Reshaping a minibinder against flavodoxin

The surface this binder covered on bacterial flavodoxin was made mostly of loops, some rich in aromatic side chains and others in serine and glycine. The binder was a 63-residue chain with two helices, an aspartate-rich beginning and a short tail.

The target sequence: MVTLSYKKLMEVLKMEKKILVSYFSCSGVTKNVGHRIASLIEGDEYEIKPKIPYTAADLNWMDKNSRSTIEMKDASSRPEIGDTCTNMDEYDVIFVGFPIWWYVAPTIINTFLESYDFSNKTIVPFCTSGGSGVGKTDSILHQSCNDLVNWKPCKLLKSNMSDQDILNWINSLNI

The starting binder: MDDDDDDDITFEEMKEIMDLFYELKEKYEELEKKDGDKEKIKKLASMLKKLQKIMRKFFAQKE

In silico complex, binder last:
């Protein structure tokens, strides 16, 4: 006879929690990581697509006048999202993925966070980076939601992480 | 705690590096346009290359 702890039982029955894996991606790197997470945990996917797609010129951070540079210098910028996830209310846990821009999340993530009521939900940020870590990403993202959200720390997912490494991280979240 | 994380640069220091890069880039382009001192141009190009390498760490890599 095997006795399971409450926490272990909830993990075995993970179909009780409905999980969304959302992400913003320009080059496809973050999208691929989001696909891997969703496949590993059997979550639904939602791509955060800007209403006006970013061109290569828009993404050129060496140009002080590029769209992404202007947006990131203005912390109040809110790039528009082209659609809506109409069934957001059904999800208990929302993963939110993005590339790091200027040491933080792109402000379209703040648009996404401000578009829904995440009260009593768990938000799990994850990101891809060139190696500088996550900076002030958590504190900036927290400002876009009320204090009823259960935040997990933003996780930097490196390109060399295995599926088992990702699963170990997810299991550590106690969700 | 992620000790492999290269985040000893603060957000304010990142902004200072960004401003210096744009300032030096404008100086470099101005000297190139007017066919200025070639040793200064070479020095500025070297400094810009070093700053660009640091600044790449603030963005997701394309892979």

Every structure and effect I describe came from computation, and none was measured. Each step made a swap in the template, meaning the best design up to that point.

Step 1. We began with K57Q, late in the binder's second helix, where Lys57 hydrogen-bonded through its backbone to the target's Ser132. The model expected binding to fall. It could not place the variant with confidence. The old bonds did not involve the side chain, so I can only suggest that lysine's charge or reach helped indirectly. The starting design remained the template.

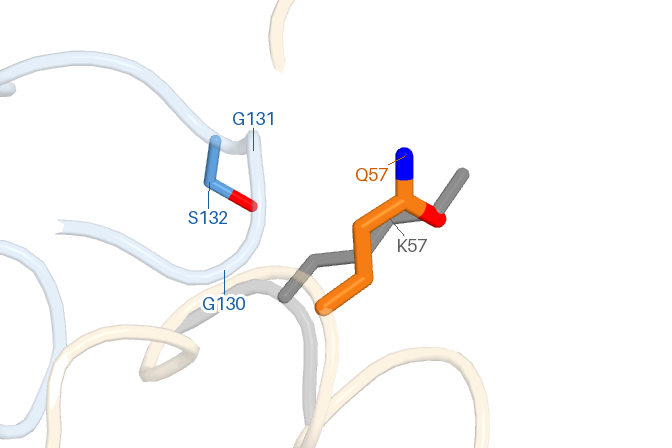
K57Q beside the target's Gly130, Gly131 and Ser132, with the old side chain gray, the new one orange and target residues blue. The close-ups each come from a single predicted structure, whose polar contacts are dashed; some don't hold up in repeat predictions, and the text doesn't count them.

Step 2. Next came Q61E in the binder's tail, where Gln61 rested against the target's Gly130. The way I read the prediction, this was a gain for binding. Glu61 hydrogen-bonded to the target's Ser25 and Thr30 and to the backbone of Cys26, Ser27, Val29 and Thr30. Flavodoxins typically cradle their cofactor's phosphate in this loop, which would explain a taste for negative charge. Q61E entered the template.

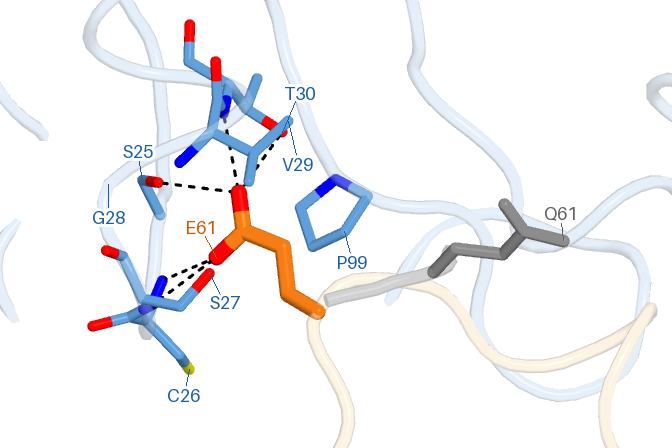
Q61E with the target's Ser25 through Thr30 and Pro99.

Step 3. M55I changed a methionine in the binder's second helix that lay against the target's Trp61 and Trp102. The binder bearing it was predicted to stick less well than the template. No reliable placement emerged. Isoleucine branches right beside the backbone, which may have suited neither the helix nor the space by those rings. The template kept its methionine.

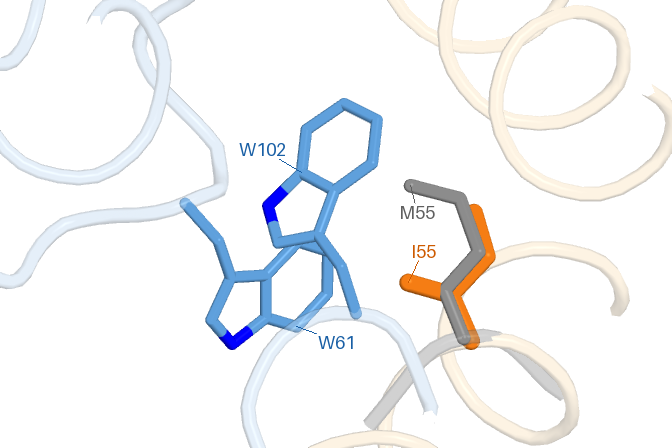
M55I with the target's Trp61 and Trp102.

Step 4. D6A fell in the binder's acidic opening stretch, where Asp6 just grazed the target's Gly131. Predicted affinity was maintained. Alanine made no lasting contact, and there had apparently been little to lose. The template stood.

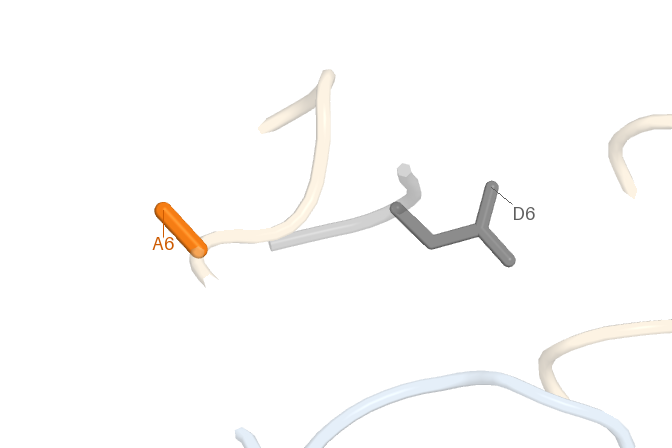
D6A on the binder, with no target residue near enough to be drawn.

Step 5. E61M replaced the binder glutamate that was hydrogen-bonded into the target's loop from Ser25 to Thr30. The computed call was worse. Methionine only brushed the target's Ser27 and Gly130. It offered length without a carboxylate, so it presumably could not satisfy the loop's hydrogen-bond donors. Glu61 stayed.

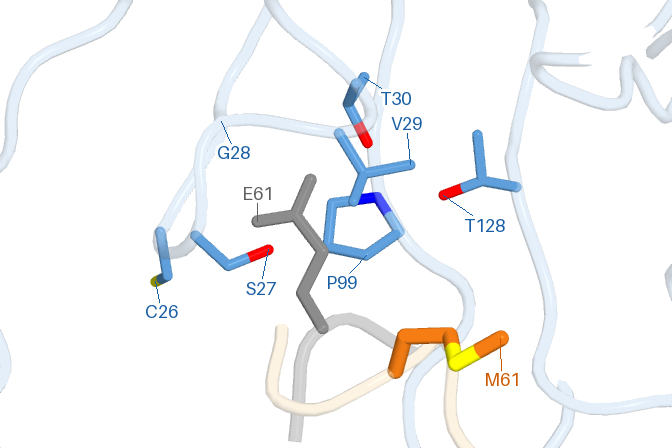
E61M with the target's Cys26 through Thr30, Pro99 and Thr128.

Step 6. R56M altered an arginine in the binder's second helix that leaned on the target's Trp61. With it in place, modelled binding was weaker than the template's. Methionine still touched that tryptophan, but the binder lost hydrogen bonds from Asp7 to the target's Gly133 and from Lys57 to its Gly130. Perhaps arginine's positive charge suited the aromatic ring in a way that plain packing could not. Arg56 was retained.

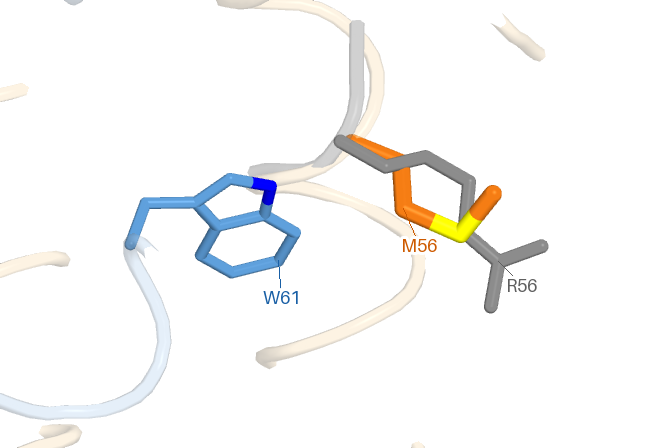
R56M beside the target's Trp61.

Step 7. F59D was at the start of the binder's tail, where Phe59 nestled among the target's Trp61, Ser68, Trp101 and Trp102. The model expected binding to fall sharply. It found no convincing arrangement for the pair. A small charged group likely left this aromatic hollow unfilled and was costly to strip of water. The swap was dropped.

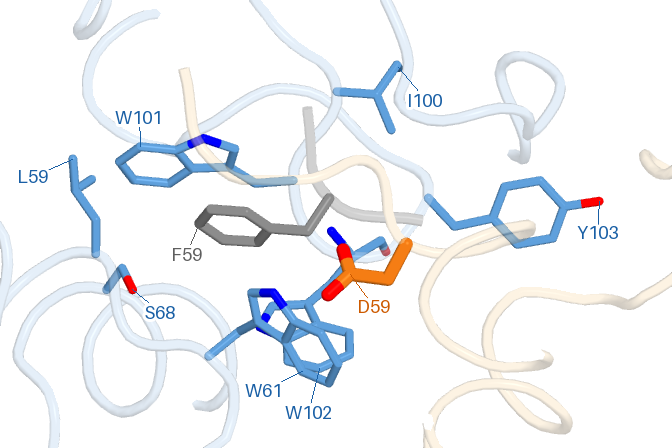
F59D among the target's Leu59, Trp61, Ser68 and Ile100 through Tyr103.

Step 8. E61R put arginine in place of the binder glutamate bonded to the target's Ser25, Thr30 and nearby backbone. As I read the prediction, it was a large loss for binding. The complex could no longer be modelled with confidence. A bulky positive group would be a poor partner for a loop of hydrogen-bond donors, which fitted the results with glutamine, glutamate and methionine. The template kept Glu61.

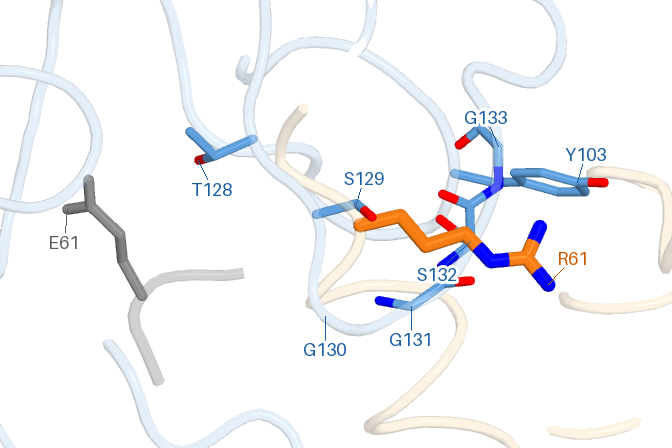
E61R with the target's Tyr103 and Thr128 through Gly133.

Step 9. F58D changed the end of the binder's second helix, where Phe58 lay against the target's Trp102, Tyr103 and Ser132 and made backbone hydrogen bonds with the two aromatics. This binder was predicted to stick far worse than the template. Its position on the target became uncertain. Aspartate probably could not replace the ring's broad nonpolar contact, so Phe58 remained.

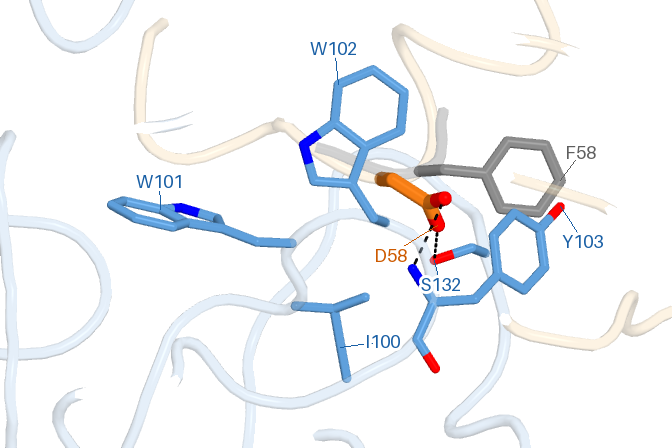
F58D with the target's Ile100 through Tyr103 and Ser132.

Step 10. E26A removed a glutamate in the binder's first helix that formed a salt bridge with the target's Lys64. Affinity, as computed, was about unchanged. Alanine had no persistent contact with the target. I took the bridge to be worth little, as is common for ion pairs exposed to water. The template did not change.

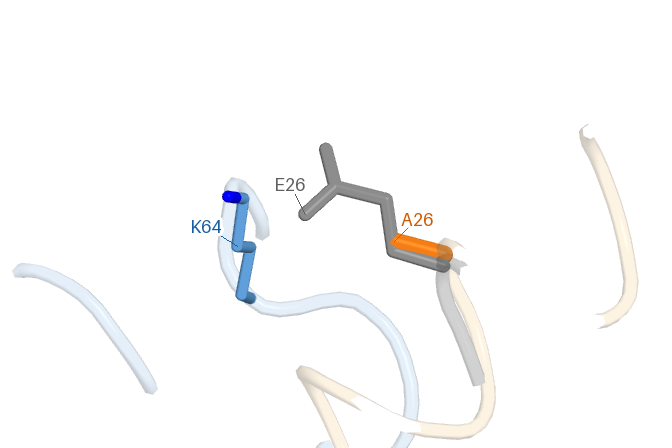
E26A near the target's Lys64.

Step 11. K57N returned to the binder's Lys57, whose backbone now bonded to the target's Gly130, Gly131 and Ser132. The model's call was much worse. It gave no trustworthy placement. Both neutral amides had now fared poorly, the shorter more so, hinting that a long, positive side chain helped hold this helix end in position. Lys57 stayed.

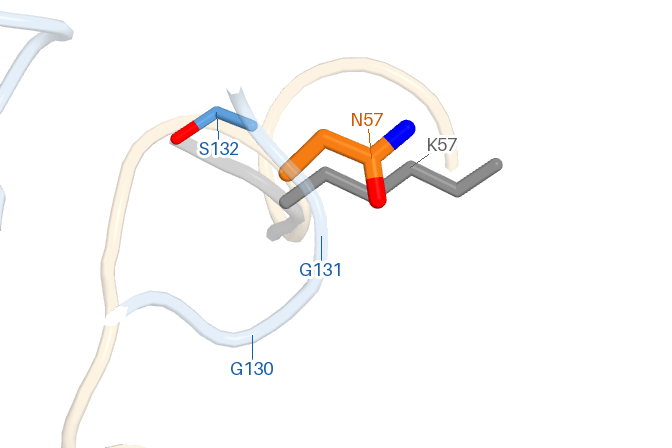
K57N beside the target's Gly130, Gly131 and Ser132.

Step 12. Q52R changed a glutamine in the binder's second helix that touched the target's Trp61 and Met62. With arginine there, predicted binding was about the same as the template's. It touched the same residues, and nearby contacts shifted a little. Either long polar side chain could apparently lie across this surface. Gln52 was kept.

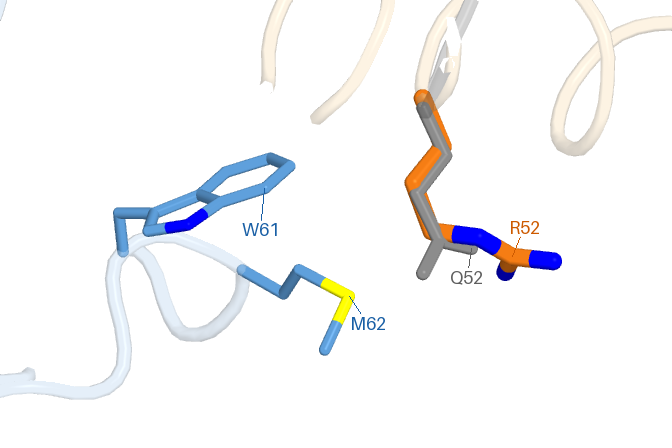
Q52R with the target's Trp61 and Met62.

Step 13. D7L was in the binder's opening loop, where Asp7 hydrogen-bonded to the backbone of the target's Gly133. The model expected binding to weaken. Leucine found no stable contact, although the binder's Ala60 newly met the target's Thr128. The likely cost was the lost hydrogen bond, which a hydrocarbon side chain cannot make. Asp7 remained in the template.

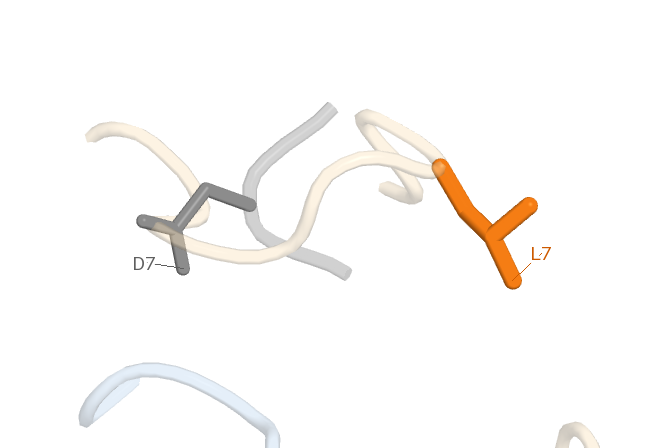
D7L on the binder, with no target residue within drawing range.

Step 14. F58M revisited the binder ring that rested on the target's Trp102, Tyr103 and Ser132. I read the prediction as a loss for binding. Methionine still reached both aromatics, but the backbone bonds to the target's Tyr103 from binder positions 58 and 9 disappeared. The drop was milder than with aspartate, suggesting that nonpolar character did part of the job and a flat ring did more. Phe58 stayed.

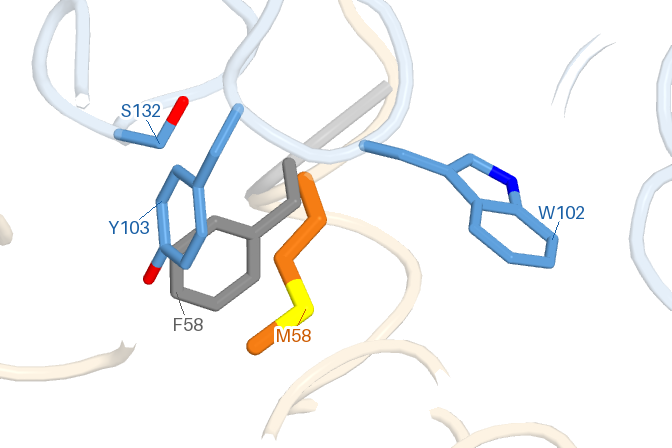
F58M with the target's Trp102, Tyr103 and Ser132.

Step 15. M55L again changed the binder methionine lying against the target's Trp61 and Trp102. The binder bearing it was predicted to stick better than the template. Leucine touched the same tryptophans, and some neighbouring backbone bonds were even lost, so the contacts did not explain the gain. Leucine favors helices more than isoleucine and is less floppy than methionine, which may have mattered. The template now carried Q61E+M55L.

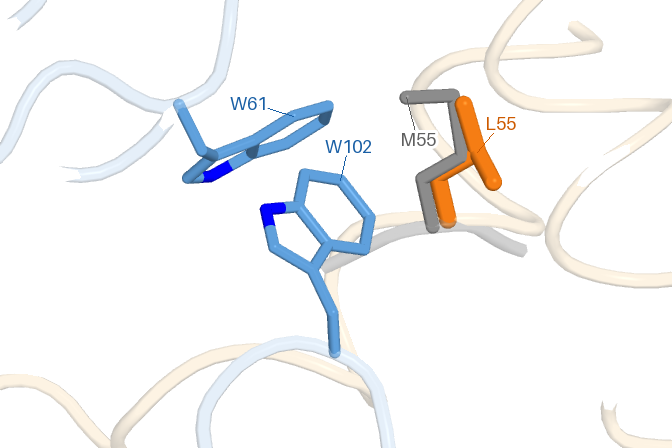
M55L with the target's Trp61 and Trp102.

Step 16. M14K changed a methionine in the binder's first helix that sat against the target's Trp102 and Tyr103. Predicted affinity worsened greatly. Lysine still touched the target's Trp102 and hydrogen-bonded to its Met72 backbone, but left Tyr103, while the binder's Phe11 lost contact with the target's Tyr103 and Lys136. A charge in this nonpolar patch probably disturbed the packing around it. Met14 was retained.

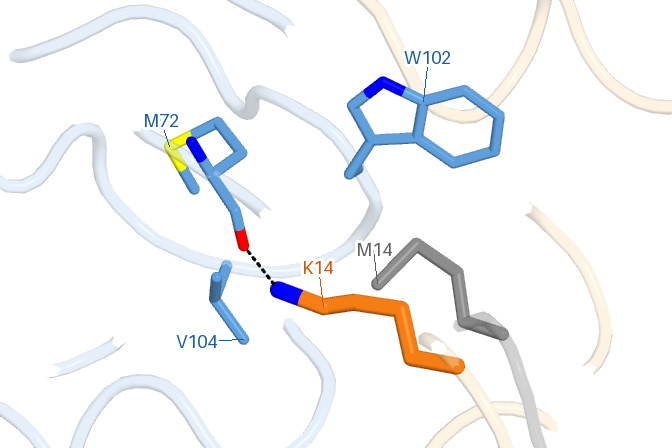
M14K with the target's Met72, Trp102 and Val104.

Step 17. L55F enlarged the binder's new leucine, which touched the target's Trp61 and Trp102. The computed call was no real difference. Phenylalanine kept only the Trp61 contact, and the binder's first helix traded some contacts for others. The site seemed to tolerate a larger nonpolar group that, like leucine, branched farther out than isoleucine. Leu55 stayed.

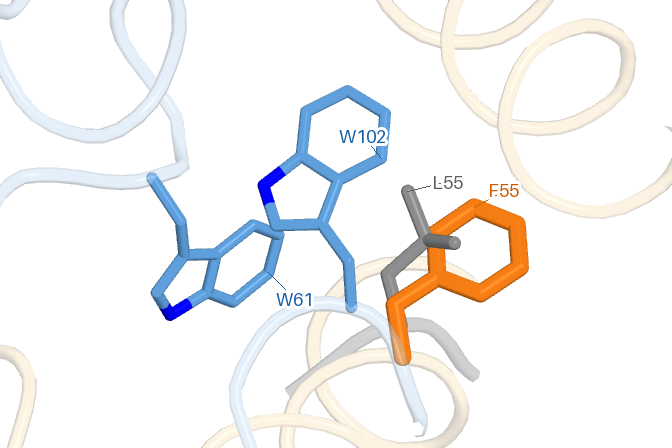
L55F with the target's Trp61 and Trp102.

Step 18. E12H replaced a glutamate in the binder's first helix that was salt-bridged to the target's Lys136. With it in place, modelled binding was stronger than the template's. Histidine itself held no steady contact, while far away the binder's Lys62 and Glu63 gained hydrogen bonds to the target's Ser27. The bridge was apparently dispensable, but the local contacts did not account for the improvement. E12H joined the template.

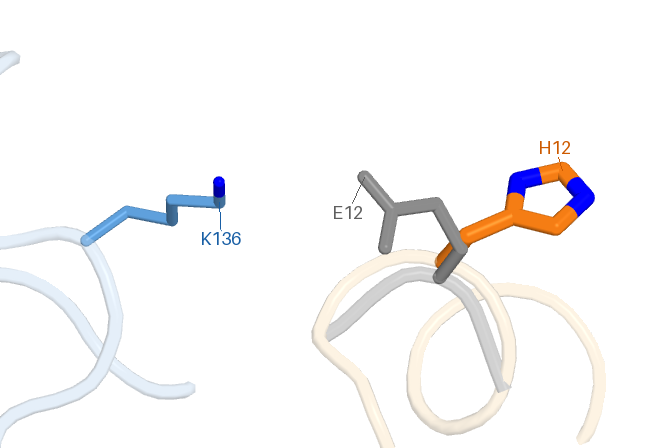
E12H near the target's Lys136.

Step 19. E26D shortened the binder glutamate paired with the target's Lys64. The model expected binding to hold. Aspartate kept the salt bridge and also packed against the lysine. Together with the alanine result, this suggested that the position had little influence. The template was left as it was.

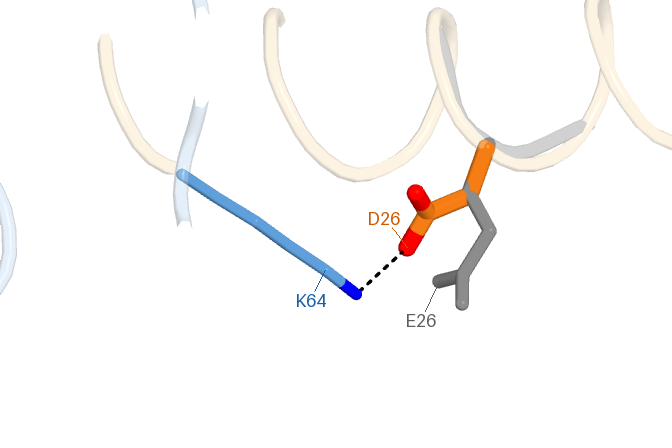
E26D beside the target's Lys64.

The best design overall carried E12H+M55L+Q61E. Its predicted binding was far better than the starting binder's, and its interface was modelled with confidence.

The final binder: MDDDDDDDITFHEMKEIMDLFYELKEKYEELEKKDGDKEKIKKLASMLKKLQKILRKFFAEKE

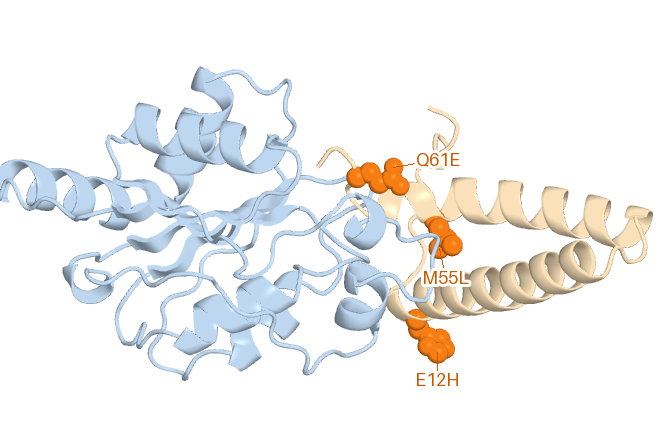
The whole final complex, with the target pale blue, the binder pale orange and the side chains that differ from the start as orange spheres.

So what did this target want? The predictions favored, first, nonpolar cover for its Trp61, Trp101, Trp102 and Tyr103. On the binder, that meant phenylalanine at 58 and 59, methionine at 14, and leucine or phenylalanine at 55. Charged swaps at 14, 58 and 59 were among the most damaging in the model, and isoleucine at 55 and methionine at 58 were also disfavored.

They also favored an acidic tail near the target's loop from Ser25 to Thr30, with glutamate at binder position 61 preferred to glutamine, methionine and especially arginine. In the final model, though, the binder's Glu63 occupied that loop, and its Glu61 hydrogen-bonded to the target's Trp61 instead. I would infer that the loop wanted a carboxylate, with less certainty about which residue should supply it.

Finally, the predictions favored keeping the binder's Arg56, Lys57 and Asp7, and preferred histidine to glutamate at 12 for reasons that remained unclear. Binder positions 6, 26 and 52 tolerated the swaps tried, and the salt bridges to the target's Lys64 and Lys136 could be given up at no predicted cost.